Substitutions in an antibody Fv designed against mitochondrial glutaredoxin-2

Target, mitochondrial glutaredoxin-2: MGNSVSTVGLSNDTAANQIQEIISDNCVVIFSKTTCPYCNMAKKLFEDMNINYTAVELDINTNGSQFQDILEQMTGGRTVPRVFVNGTFVGGATDTKRLHEEGKLLPLVHQCQVKGKTQTAM

Starting Fv, numbered sequentially along each chain: VH: QVQLVQSGAEVKKPGSSVKVSCKASGGIFEISLYSWVRQAPGQGLEYLGYIRPLNELTNYNEKFKGRVTITADKSTSTAYMELSSLRSEDTAVYYCARQQQKSFFFFEGFDVWGQGTMVTVSS VL: DVVMTQSPLSLPVTLGQPASISCRSSQSLVLFNGYTSLNWFQQRPGQSPRRLIYKVSNRASGVPDRFSGSGSGTDFTLKISRVEAEDVGVYYCMQSLQGTATFGQGTKLEIK

All structures and binding outcomes below are predictions, with no experimental measurements behind them.

Due to heavy-chain I31P, in CDR-H1, the predicted interaction was severely undermined relative to the starting Fv, which remained the reference (the best design so far). I31 had rested against target strand residues T88 and V90 and helix residue L108, whereas the mutant could not be placed reliably. Proline restricts the backbone and may have distorted the loop.

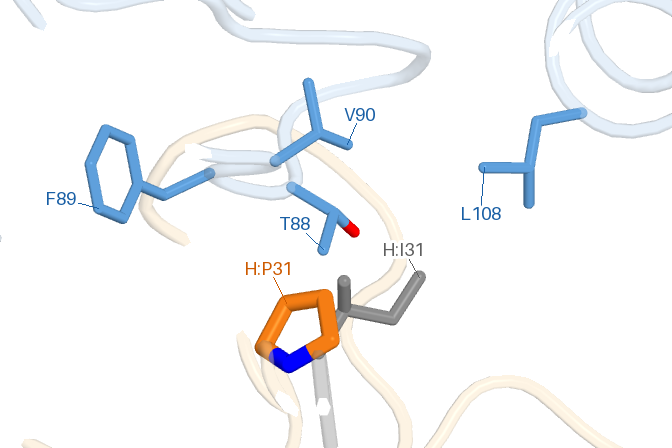
Heavy-chain I31P overlaid on the reference pose near target T88, V90 and L108, with the old side chain gray, the new one orange and target residues blue. Only one of the repeated predictions is pictured each time, with dashes for its possible hydrogen bonds; the description keeps to bonds found in a majority of the models.

Heavy-chain I31V made predicted binding stronger, and this mutant became the reference. Valine kept the contacts with target T88 and V90 but no longer reached L108, while heavy-chain E30 gained contacts with target L99 and K104. A smaller side chain, still branched and hydrophobic, may have let the loop settle more favorably.

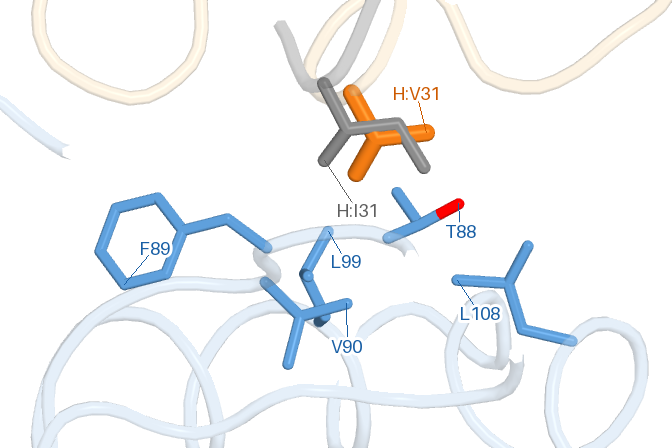
Heavy-chain I31V with target T88, V90, L99 and L108.

With heavy-chain V31S included, the binder was expected to fall far short of the reference. No dependable bound structure emerged. Serine is small and polar, and probably could not replace the nonpolar contact of valine with target T88 and V90.

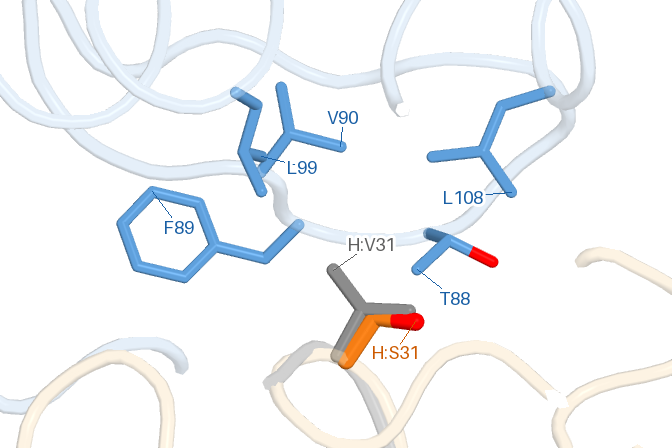
Heavy-chain V31S overlaid on the reference pose near target T88, V90 and L108.

In the presence of heavy-chain V31F, modelled binding appeared greatly diminished. The pose was again uncertain. Phenylalanine is hydrophobic, but its ring was probably too large for the space beside target T88 and V90. V31 was retained.

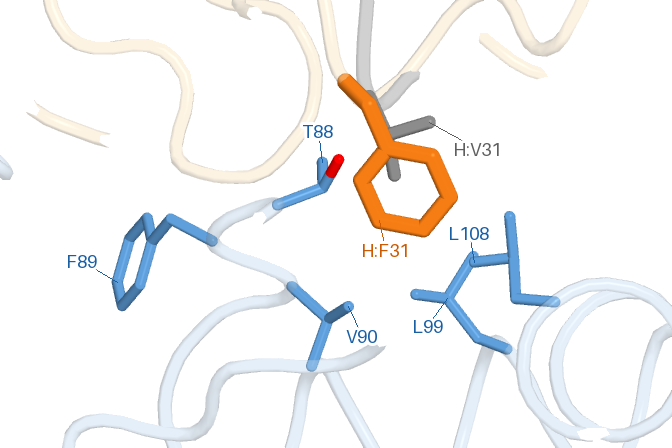
Heavy-chain V31F with target T88, F89, V90 and L108.

Heavy-chain F104L, in CDR-H3, left the binder about on par with the reference in predicted binding and was not carried forward. Like phenylalanine, leucine lay against target helix residues A16, I70 and M74, suggesting that this patch did not require an aromatic ring. A new hydrogen bond from its backbone to target Q20, and contact between heavy-chain L54 and target G91, brought no evident benefit.

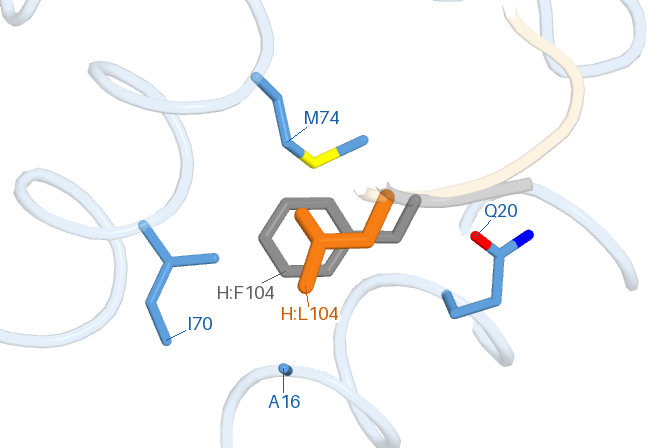
Heavy-chain F104L with target A16, Q20, I70 and M74.

The heavy-chain F104Y mutant was predicted to associate far more readily and became the reference. The ring left target A16 and I70, kept M74 and met I23, F84 and F89, while the side chain hydrogen-bonded to the target backbone at G87 and F89. The added hydroxyl plausibly anchored the ring in this hydrophobic site. In addition, the backbone of heavy-chain Q101 formed a hydrogen bond to target T88, and heavy-chain F105 reached target M74.

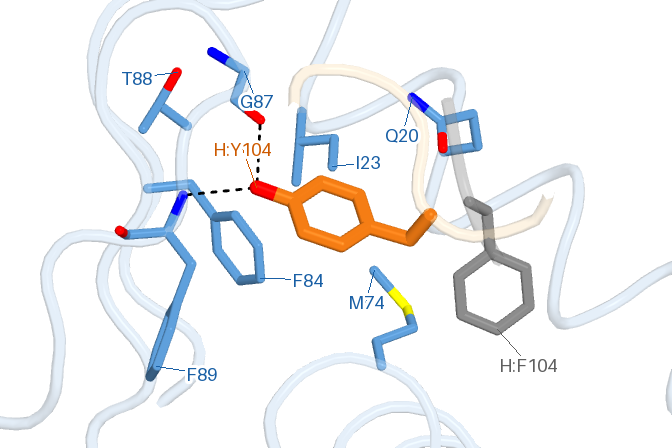
Heavy-chain F104Y with target I23, M74, F84, G87 and F89.

Owing to heavy-chain F105Y, also in CDR-H3, the computed interaction was greatly weakened, so F105 was kept. Tyrosine exchanged nonpolar contacts with target A16 and M74 for contact and hydrogen bonding with D13. Heavy-chain Y104 shifted from target I23 and F84 back to A16 and I70, and heavy-chain Q101 lost its bond to target T88. Here an added hydroxyl seemed to draw the loop out of its favorable arrangement.

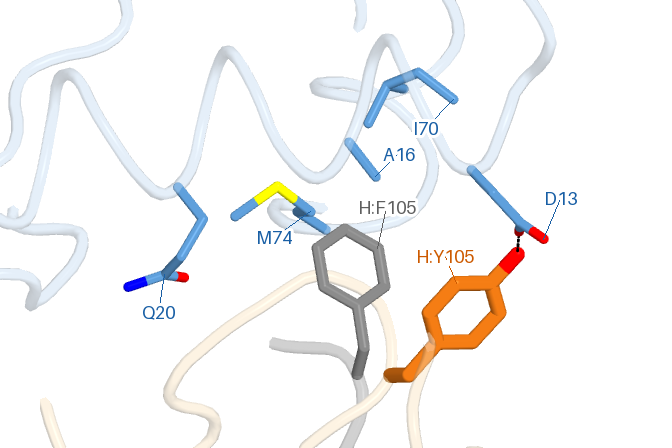
Heavy-chain F105Y with target D13, A16 and M74.

Light-chain F32M, in CDR-L1, made predicted binding much weaker and was set aside. Phenylalanine had covered target helix residues D13, A16 and N17; methionine kept D13 and N17 but touched T14 instead of A16. Heavy-chain R52 and Q101 lost their respective hydrogen bonds to target T75 and T88, and heavy-chain Y104 moved from target I23 to A16 and I70. The rigid light-chain ring may therefore have helped position the heavy chain.

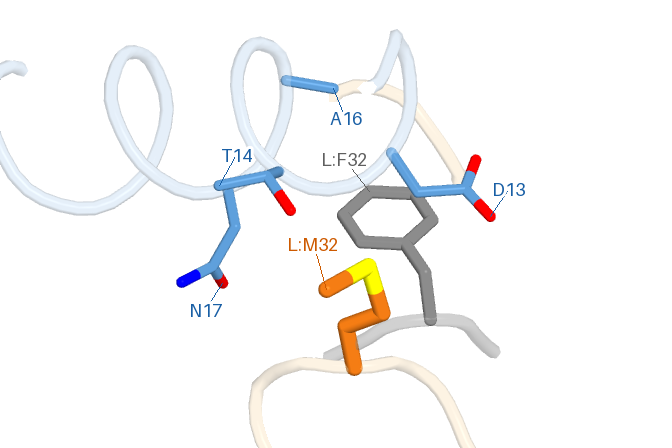
Light-chain F32M with target D13, T14, A16 and N17.

As long as it carried heavy-chain Q101L, in CDR-H3, the binder was expected to underperform the reference by a wide margin. Q101 had hydrogen-bonded to target T88, and the mutant gave no reliable complex. Because that bond used the backbone, which leucine also has, the contacts did not explain the loss. Glutamine was retained.

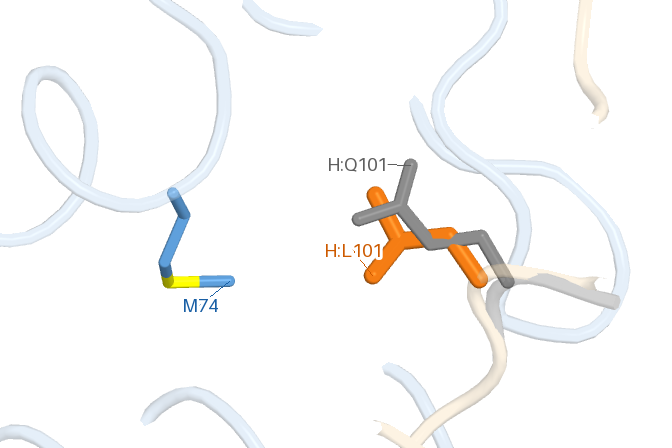
Heavy-chain Q101L overlaid on the reference pose near target M74.

With light-chain F32R present, modelled binding appeared sharply reduced, and the reference stood. Arginine formed a salt bridge with target D13 but gave up A16 and N17. As with methionine, heavy-chain R52 and Q101 lost hydrogen bonds and heavy-chain Y104 left target I23. The charge pair apparently could not compensate for the missing ring and the accompanying rearrangement.

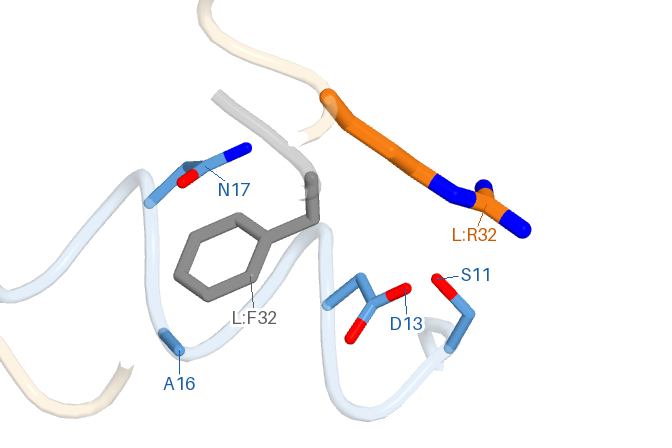
Light-chain F32R with target S11, D13, A16 and N17.

In terms of predicted binding, heavy-chain L54Y, in CDR-H2, made the binder far inferior to the reference and was not kept. Leucine had fitted against target F89 and V90 on the strand and D95 on a helix. The mutant had no well-defined pose, possibly because this site could not accommodate a long, rigid aromatic side chain.

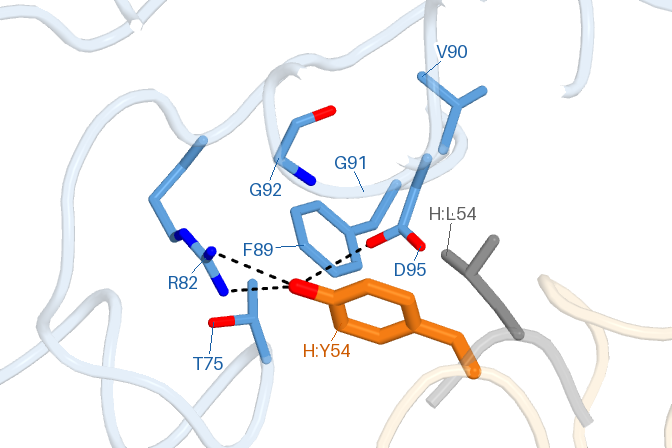
Heavy-chain L54Y with target F89, V90, G91 and D95.

The heavy-chain Y104K mutant was predicted to associate far less readily than the reference, so Y104 stayed. Its position on the target was unresolved. A flexible, charged lysine was probably ill suited to target I23, M74, F84 and F89, and unlikely to reproduce the hydrogen-bond geometry of tyrosine.

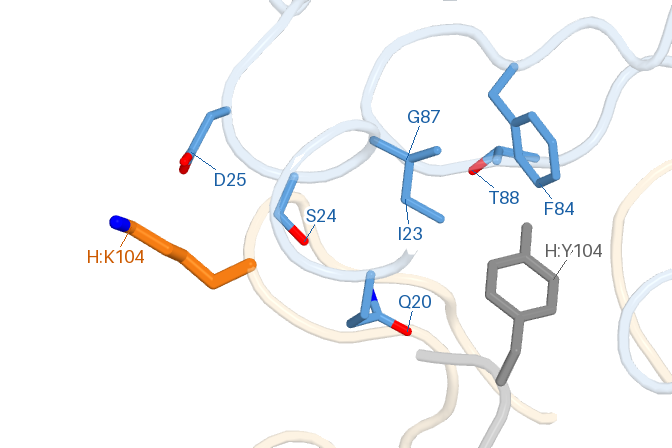
Heavy-chain Y104K overlaid on the reference pose near target I23, F84 and G87.

Due to heavy-chain R52Y, in CDR-H2, the predicted interaction was reinforced, and this mutant became the reference. Arginine had touched target T75 and hydrogen-bonded to the backbone of M74 and T75. Tyrosine instead lay against target F89 and bonded to its backbone. Heavy-chain L57 took up contact with target T75, although heavy-chain V31 lost target V90. Combining ring contact with a hydrogen bond at the strand may have outweighed the losses.

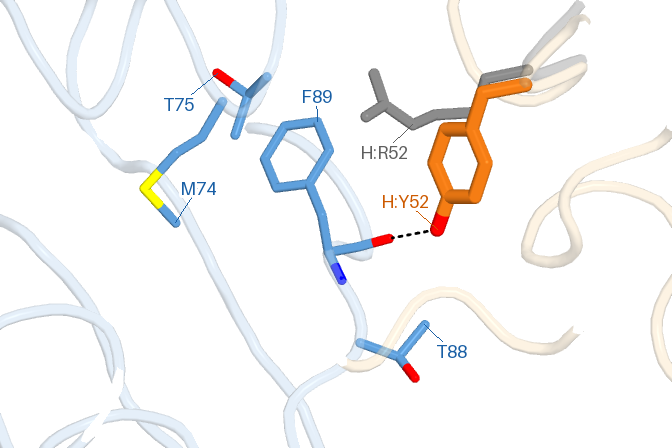
Heavy-chain R52Y with target M74, T75, T88 and F89.

Heavy-chain L54F made computed binding much weaker, and leucine was retained. L54 had contacted target F89, V90, D95 and L99, whereas the mutant could not be positioned with confidence. Since tyrosine had fared similarly, the bulk or shape of the ring was a likelier cause than the hydroxyl.

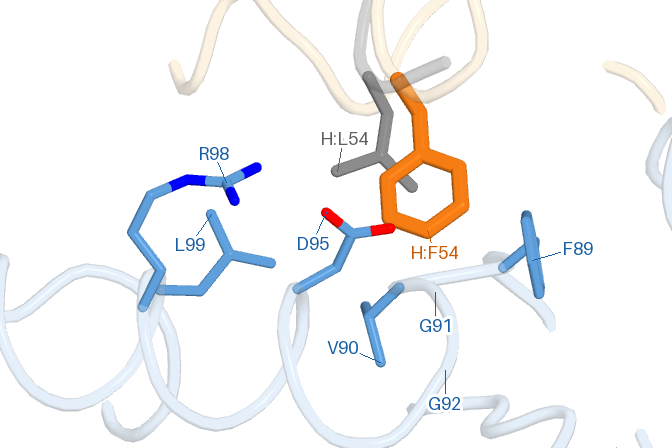
Heavy-chain L54F overlaid on the reference pose near target F89, V90, D95 and L99.

With heavy-chain E30A included in CDR-H1, the binder was expected to trail the reference by far, so E30 was kept. Glutamate had formed a salt bridge with target K104 while lying near the like-charged E102. The mutant yielded no trustworthy complex, suggesting that the salt bridge mattered more than relief of that repulsion.

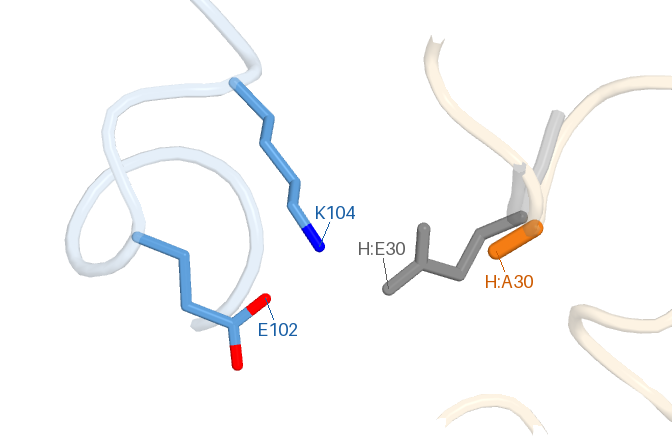
Heavy-chain E30A overlaid on the reference pose near target E102 and K104.

The best design overall carried heavy-chain I31V/R52Y/F104Y and was predicted to bind far better than the starting Fv.

Its sequence was: VH: QVQLVQSGAEVKKPGSSVKVSCKASGGIFEVSLYSWVRQAPGQGLEYLGYIYPLNELTNYNEKFKGRVTITADKSTSTAYMELSSLRSEDTAVYYCARQQQKSYFFFEGFDVWGQGTMVTVSS VL: DVVMTQSPLSLPVTLGQPASISCRSSQSLVLFNGYTSLNWFQQRPGQSPRRLIYKVSNRASGVPDRFSGSGSGTDFTLKISRVEAEDVGVYYCMQSLQGTATFGQGTKLEIK

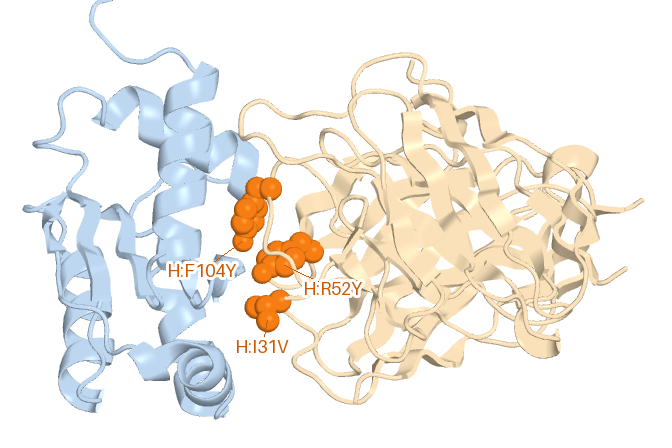
The final complex, with the target pale blue, the binder pale orange and the heavy-chain I31V/R52Y/F104Y side chains as orange spheres.

The predictions favored a binder centered on the target strand around T88 and F89. Tyrosines at heavy-chain 52 and 104 combined ring contacts with hydrogen bonds to the target backbone, flanked by aliphatic side chains, valine at heavy-chain 31 and leucine at 54. Phenylalanines at heavy-chain 105 and light-chain 32 were preferred over the target helix around A16, as were an acidic heavy-chain E30 opposite target K104 and, for unclear reasons, glutamine at heavy-chain 101. On the heavy chain, the predictions disfavored proline, serine or phenylalanine at 31, aromatic rings at 54, lysine at 104 and alanine at 30. They also disfavored methionine at light-chain 32, and trading nonpolar contact with target A16 for a hydrogen bond or salt bridge to target D13.